# Reading a Nanobody Interface: Mutations against a PWHR-Motif Protein from Geotalea

Target, a methylated-DNA–protein cysteine S-methyltransferase-related PWHR motif protein from Geotalea (possibly one domain of it): MKSPNNYSHIYSIVACIPNGRVATYGQIARLAGIPGGARLVGYALSVLADRSIPWHRVVNARGEISPRSGSVTAGDVQRLRLEEEGVQFDRQGRIVLSRYQWRQQHGARQIA

Starting binder, a nanobody of 112 residues: EVQLVESGGGLVQAGGSLRLSCVASGITLSNQILAWYRQPPGNERDWVATINGDTTIYADSVKGRFTVSRDNAKNTLYLQMNSLEPEDTATYYCWDLNLQIWGQGTLVTVSS

Structure prediction before any mutation:
């Protein structure tokens, strides 16, 4: 079985993050089968053309929105979109991951 | 004995339609995040569509032509493919994100 296209697979997983939840770059990389690939996830999202993919729901391991070098406007958009979804930032500008991090459904109900 | 089994592939004329099915055994699909992928001959496996609860998202190349759906009573994921073209020729796979398992695939061949 050939591996899926990495960018396509990353986008399909990001598409699954629910409204009002966030995921870390490392979390997306692990789900995509690319351990240690957090930087690749960041790059894939930076070249993402399909605006319906909820890139704004991906944050770093400290719960910070990505400081896109040279783009203060992108950070403002990301924060506003998350706040519209009900995500709160603390005084340090961080999202409390224990409260907002997307938790995938455990396994599946097996039939004995 | 957990399996995903695709069916419904075959030969179809350009402009035609097919509906693919993915039936799960050994698990229930009702709470799973599910996707369709396709692998054109000699190419990488590409994301096609994802369903998570009531949310559906599609790759740009299939928007407006393909529809993903789920029938929980039949434990089945569907992909309705309309306006098929030769470039849609591929082996189509279903994928369960929660379990990280793939089906064996079903071949769709679209002739001009």
């Amino acid at each position: 079985m050939k591996s899926p296209n990495n960018y396509s697979h990353i986008y399909s997983i990001v598409a699954c993050i629910p409204n009002g939840r966030v995921a870390t770059y490392g979390q997306i990389a692990r789900l995509a089968g690319i351990p240690g690939g957090a930087r690749l996830v960041g790059y894939a999202l930076s070249v993402l053309a399909d605006r319906s993919i909820p890139w704004h729901r991906v944050v770093n391991a400290r719960g910070e929105i990505s400081p896109r070098s040279g783009s203060v406007t992108a950070g403002d958009v990301q924060r506003l979109r998350l706040e519209e979804e009900g995500v709160q930032f603390d005084r340090q500008g961080r999202i409390v991951l224990s409260r907002y991090q997307w938790r995938q459904q455990h396994g599946a109900r097996q039939i004995a | 004995e957990v399996q995903l089994v695709e069916s419904g592939g075959g030969l179809v004329q350009a402009g035609g339609s097919l509906r693919l099915s993915c039936v799960a055994s050994g698990i229930t699909l009702s709470n799973q995040i599910l996707a369709w992928y396709r692998q054109p001959p000699g190419n990488e496996r590409d994301w096609v569509a994802t369903i998570n609860g009531d949310t559906t998202i599609y790759a740009d190349s299939v928007k407006g032509r393909f529809t993903v759906s789920r029938d929980n009573a039949k434990n089945t994921l569907y992909l309705q493919m309309n306006s098929l073209e030769p470039e849609d020729t591929a082996t189509y796979y279903c994928w369960d994100l929660n379990l990280q398992i793939w089906g064996q695939g079903t071949l769709v061949t679209v002739s001009s």

Residues are numbered sequentially along each chain as shown, not by an antibody numbering scheme. Both the structures and the verdicts on binding came from computation, by modelling each complex and scoring its interface; nothing here was measured in the laboratory.

The site on the target combined helical residues, among them Ser8, His9, Ser12, Ile13, Ala15 and Cys16, with loops around Pro4 and Asn5, Asp50 to Pro54, and the C-terminal stretch from Trp102 to Ile111. In the starting model, binder CDR3 residues Trp95, Asn98, Leu99 and Gln100 met His9, Ile13, the C-terminal stretch and Leu31. CDR1 lay against Ala108, Ile111, Cys16 and Trp102, while CDR2 reached Ala15 and Cys16. The framework also took part: binder Tyr37 and Trp47 touched the helix, and binder Lys63 formed a salt bridge with target Asp50.

Each trial below was compared with the reference, meaning the best design so far. A mutation was carried forward only if it improved on that reference.

## Trial 1: L99G

With L99G, the binder was predicted to hold the target less firmly. The starting design remained the reference. Leu99, in CDR3, had rested against target Gly107 and Ala108. Glycine has no side chain with which to replace that apolar contact, a likely reason for the loss. The variant's modelled pose was too uncertain to show what took its place.

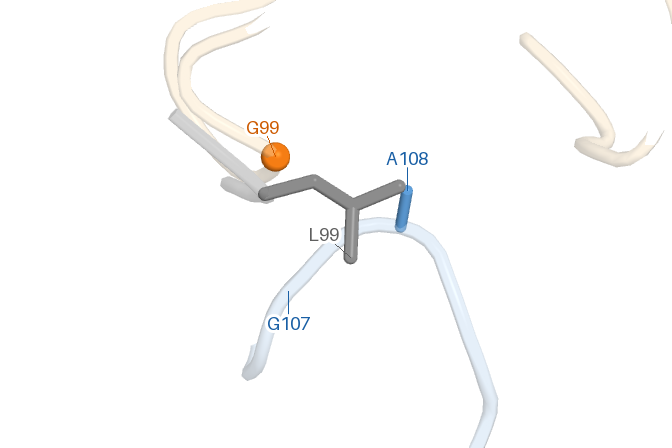
L99G in close-up, with the old side chain in gray, the new one in orange and target residues Gly107 and Ala108 in blue. Here and below, any dashes link polar atoms that lie close in one sampled model; only those that persist from model to model count as bonds in the text.

## Trial 2: N52Y

The entry for N52Y listed its predicted effect on binding as unfavorable, so the starting design stayed in place. Asn52 sits in CDR2, where its side chain hydrogen-bonded to the backbone of target Cys16. Tyrosine is much bulkier and lacks the amide group, so it probably could not stand in for asparagine here. No dependable contacts could be read for the new residue.

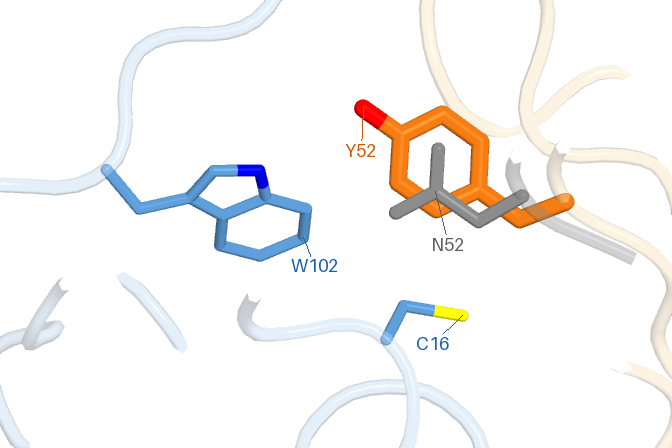
Close-up of N52Y, with target residues Cys16 and Trp102.

## Trial 3: L99F

Against the target, the L99F variant was predicted to perform worse than the reference, which was still the starting design. The mutation returned to CDR3 position 99, this time enlarging the side chain that touched target Gly107 and Ala108. Phenylalanine is apolar like leucine, so greasiness alone does not appear to be enough; its larger, flat ring may suit the spot less well. The model gave no trustworthy placement for it.

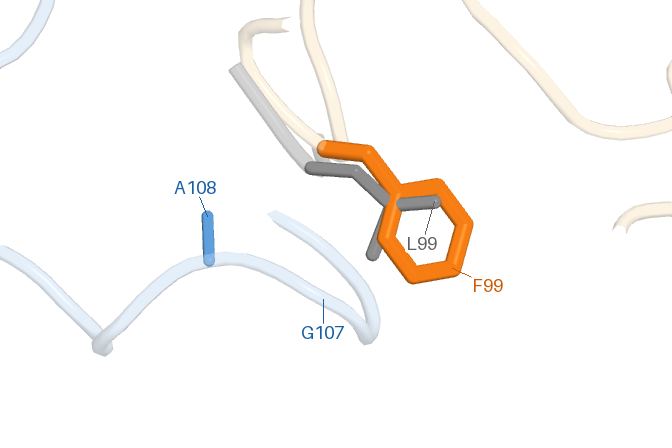
Close-up of L99F, with target residues Gly107 and Ala108.

## Trial 4: L99V

Introducing L99V into the binder was predicted to lower its affinity for the target, and the starting design was kept. Valine is also apolar but shorter than leucine. It may therefore have filled the contact with target Gly107 and Ala108 less completely, though the uncertain pose left this unconfirmed.

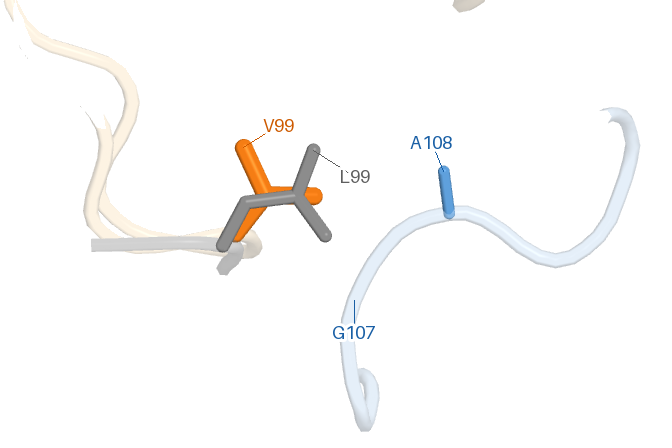
Close-up of L99V, with target residues Gly107 and Ala108.

## Trial 5: N31F/Q32Y

Should the binder carry N31F/Q32Y, its affinity for the target was expected to fall. The starting design was therefore retained. Both residues are in CDR1. Asn31 had no lasting contact with the target, whereas Gln32 lay against target Ala108. The pair replaced two polar amides with large aromatic rings, which may have been hard to accommodate. The two changes were made together and the modelled pose was unreliable, so the loss cannot be assigned to either one.

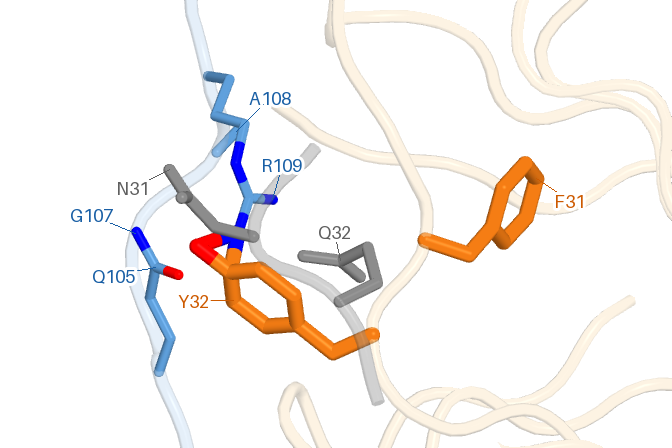
Close-up of N31F/Q32Y, with target residues Gln105, Gly107, Ala108 and Arg109.

## Trial 6: Y58N/W95L

With Y58N/W95L, the binder was predicted to hold the target less firmly, and the starting design stayed the reference. Tyr58, in CDR2, had only a marginal contact with target Asp50. Trp95, in CDR3, lay against target His9 and Ile13. Leucine keeps some apolar character but gives up tryptophan's broad aromatic surface, a plausible contributor to the loss. This trial alone could not separate that effect from Y58N, and the new contacts were not resolved.

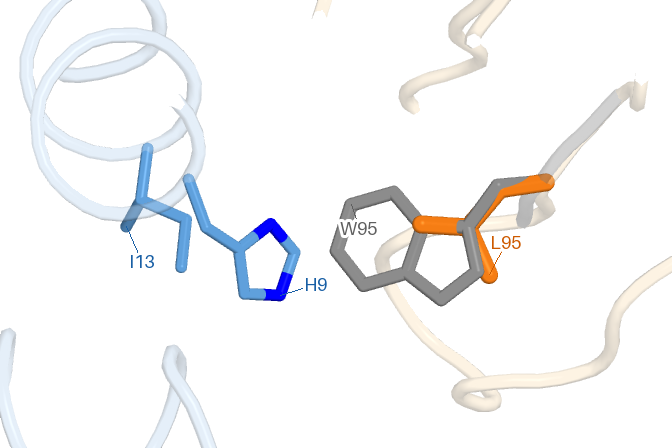
Close-up of W95L, with the variant laid onto the earlier design's pose and target residues His9 and Ile13 shown.

## Trial 7: T28I

The entry for T28I listed its predicted effect on binding as favorable, and the mutation was carried forward into a new reference. Thr28, in CDR1, had touched target Ile111. Isoleucine kept that contact and added others with target Arg109 and Gln110, along with a backbone-to-backbone hydrogen bond to Arg109. Exchanging a hydroxyl-bearing side chain for a larger, fully apolar one probably helped it cover this part of the C-terminal stretch.

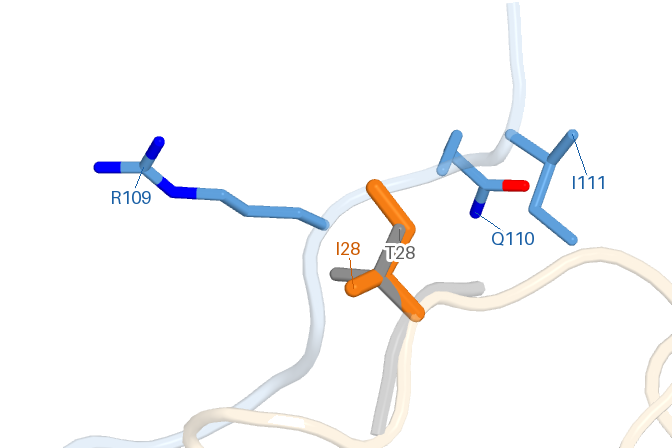
Close-up of T28I, with target residues Arg109, Gln110 and Ile111.

## Trial 8: N98D

Against the target, the N98D variant was predicted to perform worse than the reference, so the T28I design was kept. The side chain of Asn98, in CDR3, hydrogen-bonded to the backbone of target Gln105, while its own backbone bonded to that of target Gly107. Aspartate is close to asparagine in size but carries a negative charge. That suggests the neutral amide mattered, although the variant's pose was too doubtful to show which bonds were lost.

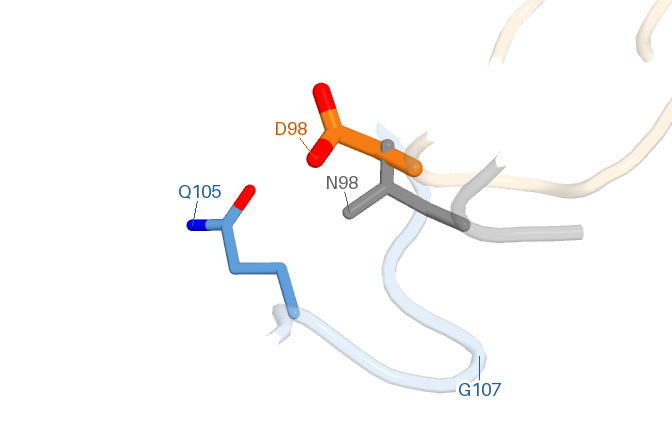
Close-up of N98D, with target residues Gln105 and Gly107.

## Trial 9: Q32F

Introducing Q32F into the binder was predicted to lower its affinity for the target by a wide margin. The T28I design remained the reference. In that design, the side chain of Gln32 in CDR1 hydrogen-bonded to the backbone of target Gly107 and also lay against target Ala108. Phenylalanine cannot form that side-chain hydrogen bond, which probably accounts for part of the loss. How the ring would sit could not be determined.

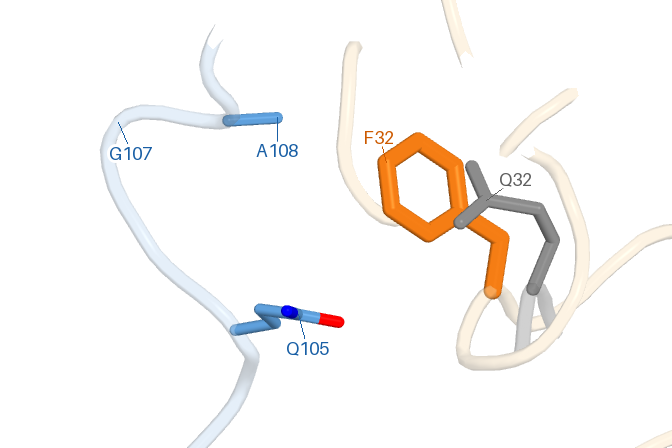
Close-up of Q32F, with target residues Gln105, Gly107 and Ala108.

## Trial 10: W95L

Should the binder carry W95L, its affinity for the target was expected to fall steeply. The T28I design stayed in place. Here the CDR3 change was tested without a partner, so the large predicted loss belonged to it alone. Trp95 had covered target His9 and Ile13, and leucine's smaller, non-aromatic side chain was probably a poor substitute. The model did not yield a dependable set of replacement contacts.

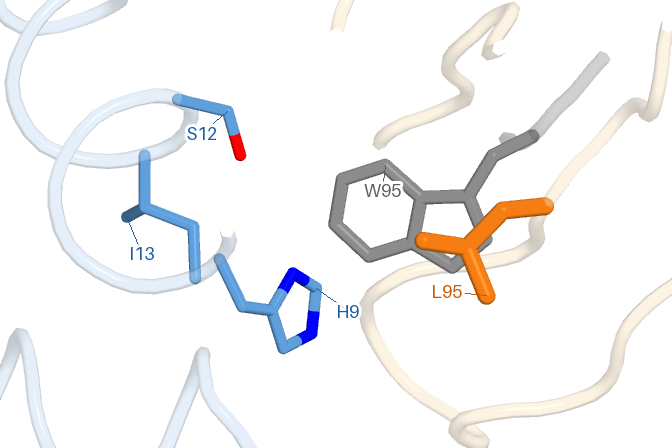
Close-up of W95L, with target residues His9, Ser12 and Ile13.

## Trial 11: N98L/L99E

With N98L/L99E, the binder was predicted to hold the target far less firmly, and the reference did not change. These neighboring CDR3 residues did different jobs: Asn98 hydrogen-bonded to target Gln105 and Gly107, while Leu99 made apolar contact with target Gly107 and Ala108. The double mutation put an apolar side chain where a polar one had worked and a charged one where an apolar one had worked. That mismatch may explain the result, but the separate contributions remain unknown and the pose was unclear.

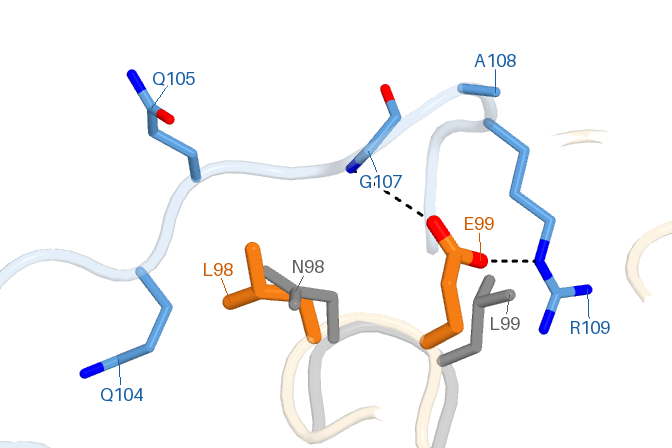
Close-up of N98L/L99E, with target residues Gln104, Gln105, Gly107, Ala108 and Arg109.

## Trial 12: T50S

The entry for T50S listed its predicted effect on binding as strongly favorable, and the mutation joined T28I in the new reference. Residue 50, in CDR2, was only marginally in contact with target Ser12 and Cys16, both before and after the change. Elsewhere, binder Tyr37 gained a contact with target Pro4, while binder Arg45 and Tyr93 lost theirs with target Met1. These modest shifts do not account for so large a gain. Serine is smaller than threonine and keeps the hydroxyl, but the benefit remains unexplained.

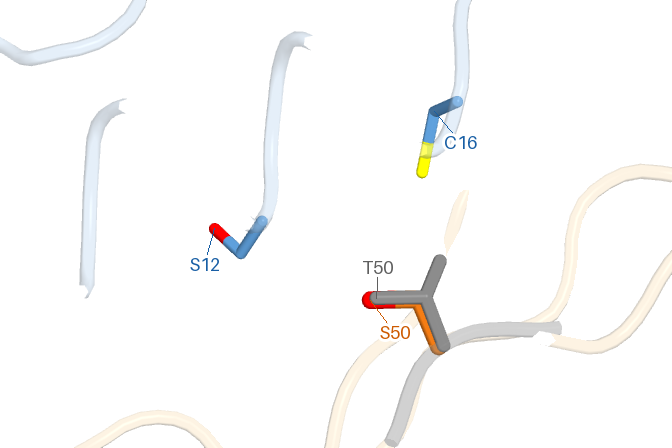
Close-up of T50S, with target residues Ser12 and Cys16.

## Trial 13: I57H/Y58H

Against the target, the I57H/Y58H variant was predicted to perform better than the reference, so both mutations were carried forward. Ile57, in CDR2, had rested against target Ala15. His57 kept that contact, and its side chain added a hydrogen bond to the Ala15 backbone, a bond isoleucine's side chain cannot make. Residue 58 stayed at the margin near target Asp50. Binder Trp47 and Ser50 also gained hydrogen bonds to target Ser12. The new bond at position 57 is a reasonable partial explanation, but the two histidines were never tested apart.

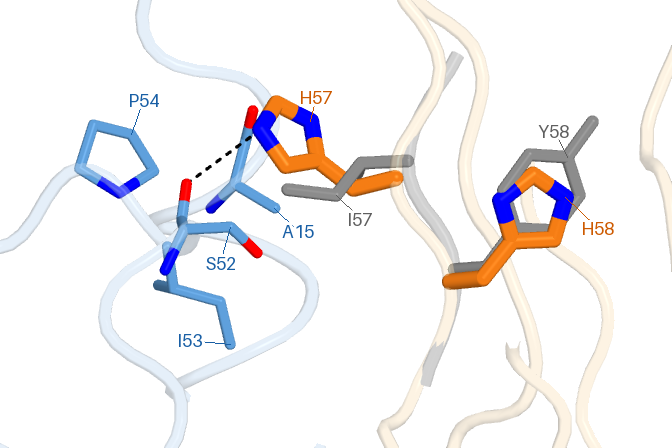
Close-up of I57H/Y58H, with target residues Ala15, Ser52, Ile53 and Pro54.

## Trial 14: A35L

Introducing A35L into the binder was predicted to lower its affinity for the target sharply, and the reference from Trial 13 was kept. Ala35, in CDR1, had been only just within reach of target Ser12. Leu35 made fuller contact with target Ser12 and Cys16, yet neighboring contacts disappeared: Tyr37 with His9, and Trp47 with Ser8, along with Trp47's hydrogen bond to Ser12. The bulkier side chain probably disturbed these neighbors, costing more than its own contacts returned.

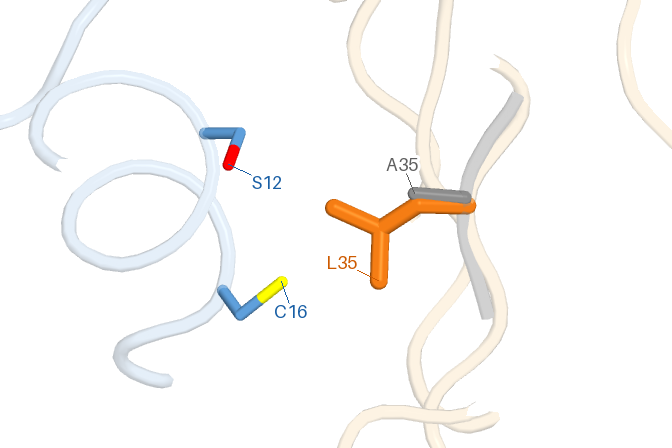
Close-up of A35L, with target residues Ser12 and Cys16.

## Trial 15: L97V

Should the binder carry L97V, its affinity for the target was expected to fall by a large amount. The Trial 13 design remained the reference. Leu97, in CDR3, touched target Ile13 and Gln104. The shorter valine kept only Ile13, probably because it had less reach. Changes elsewhere were mixed. Binder Ile27, Tyr37 and Glu44 lost contacts with target Ala108, His9 and Asn5, while Gly26, Ile28 and Tyr37 gained some with Gln110 and Ser8.

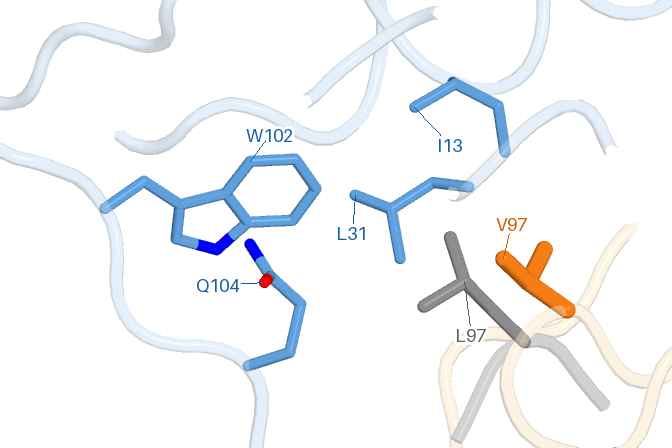
Close-up of L97V, with target residues Ile13, Leu31, Trp102 and Gln104.

## Trial 16: I28T/H57F

With I28T/H57F, the binder was predicted to hold the target much less firmly, and the reference stood. The first mutation restored the original threonine in CDR1, where Ile28 had contacted target Arg109. The second replaced His57 in CDR2, whose side chain hydrogen-bonded to the backbone of target Ala15. Phenylalanine is aromatic but cannot make that bond. Either change could have contributed; the trial does not divide the loss, and the resulting pose was not reliable.

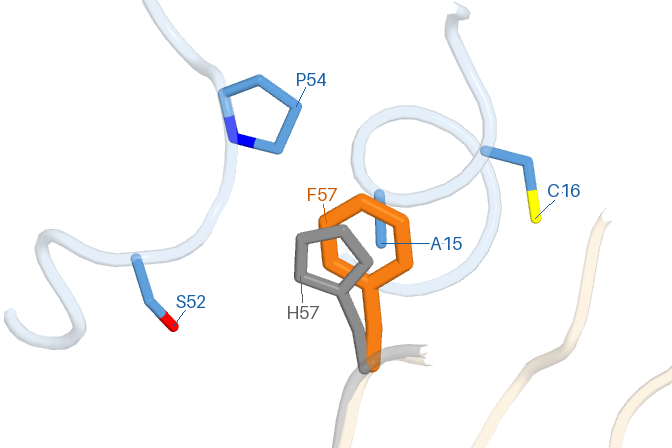
Close-up of H57F, with the variant laid onto the earlier design's pose and target residues Ala15, Cys16, Ser52 and Pro54 shown.

## Trial 17: I28N/S50V

The entry for I28N/S50V listed its predicted effect on binding as null, so the Trial 13 design was retained. Asn28 lost the CDR1 contacts with target Arg109. In CDR2, Val50 gave up serine's hydrogen bond to target Ser12 but gained apolar contact with Ser12 and Cys16. Binder Trp47 also lost its hydrogen bond to Ser12 and its contact with Ala15, and Ile27 lost Ala108, while Asp46 gained a contact with Ser8. Gains and losses may have offset one another, but the pair does not reveal the effect of either mutation.

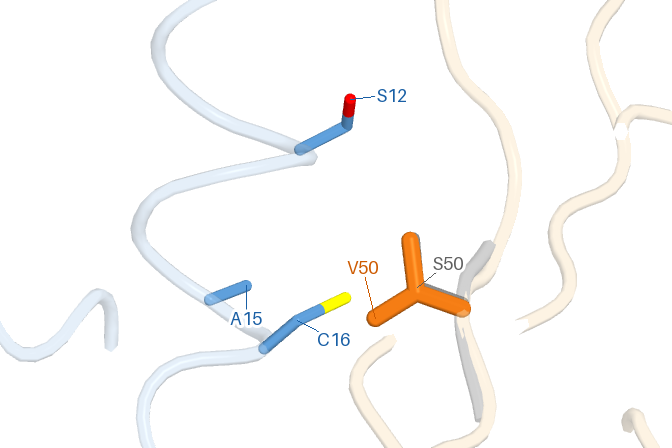
Close-up of S50V, with target residues Ser12, Ala15 and Cys16.

## Trial 18: L99F

Against the target, the L99F variant was predicted to perform worse than the reference, and the Trial 13 design was kept. This repeated the change from Trial 3 in the improved background, now with a readable pose. Phe99 still touched target Ala108 but lost Gly107, and neighboring Ile27 lost its own contact with Ala108. The larger ring probably fitted less well than leucine between these surroundings.

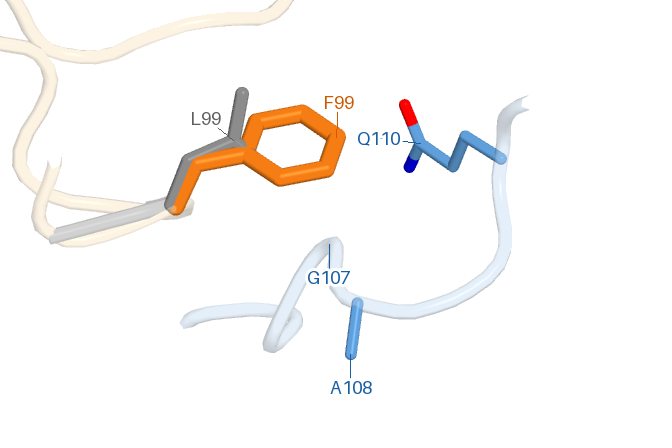
Close-up of L99F, with target residues Gly107, Ala108 and Gln110.

## The final design

The best design overall was the one reached in Trial 13, which carried T28I, T50S, I57H and Y58H. Its predicted binding was far better than that of the starting design, and its interface was modelled with confidence.

Final binder: EVQLVESGGGLVQAGGSLRLSCVASGIILSNQILAWYRQPPGNERDWVASINGDTTHHADSVKGRFTVSRDNAKNTLYLQMNSLEPEDTATYYCWDLNLQIWGQGTLVTVSS

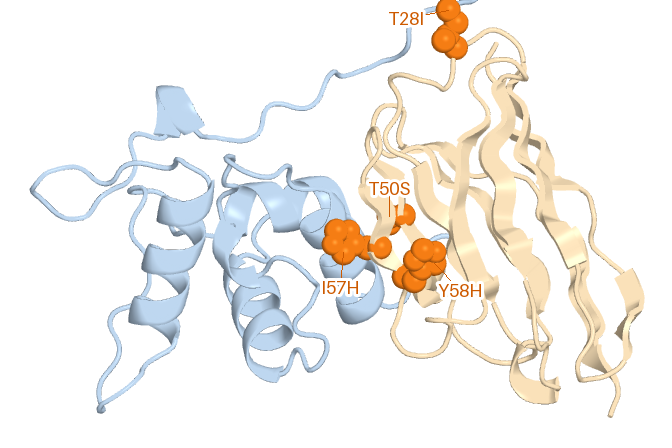
The whole final complex, with the target in pale blue, the binder in pale orange and the side chains that differ from the start as orange spheres.

## What this target wants from a binder

The predictions favor a CDR3 that keeps a distinct side chain at each key position. Trp95 supplies a broad aromatic surface for target His9 and Ile13, and leucine alone was a poor replacement. Leu97 reaches Ile13 and Gln104, where valine fell short. Asn98 offers a neutral, polar side chain to the backbone of Gln105, and a negative charge there was unfavorable. Leu99 suits Gly107 and Ala108: glycine, valine and phenylalanine all did worse, so both size and apolar character seem to matter.

In CDR1, the predictions favor glutamine at position 32, which can hydrogen-bond to Gly107, over phenylalanine. They also favor a small residue at position 35, since leucine there came with lost contacts nearby. Isoleucine at position 28 improved on threonine in the starting design, but its importance is less certain, because a pair that removed it broke even.

In CDR2, Asn52 should be kept for its hydrogen bond to the Cys16 backbone, and tyrosine avoided. Serine at position 50 was strongly favored over threonine for reasons the contacts do not show; valine was tested only alongside another change, so it is not ruled out. Histidine at position 57 is attractive for its hydrogen bond to Ala15, though its benefit was never separated from that of His58.

The framework contacts were not tested directly. Even so, the model gives reason to preserve Tyr37 and Trp47 against the helix, and Lys63 opposite Asp50. Binder Asp60 lies close to that same Asp50, so adding further negative charge there would be a doubtful choice.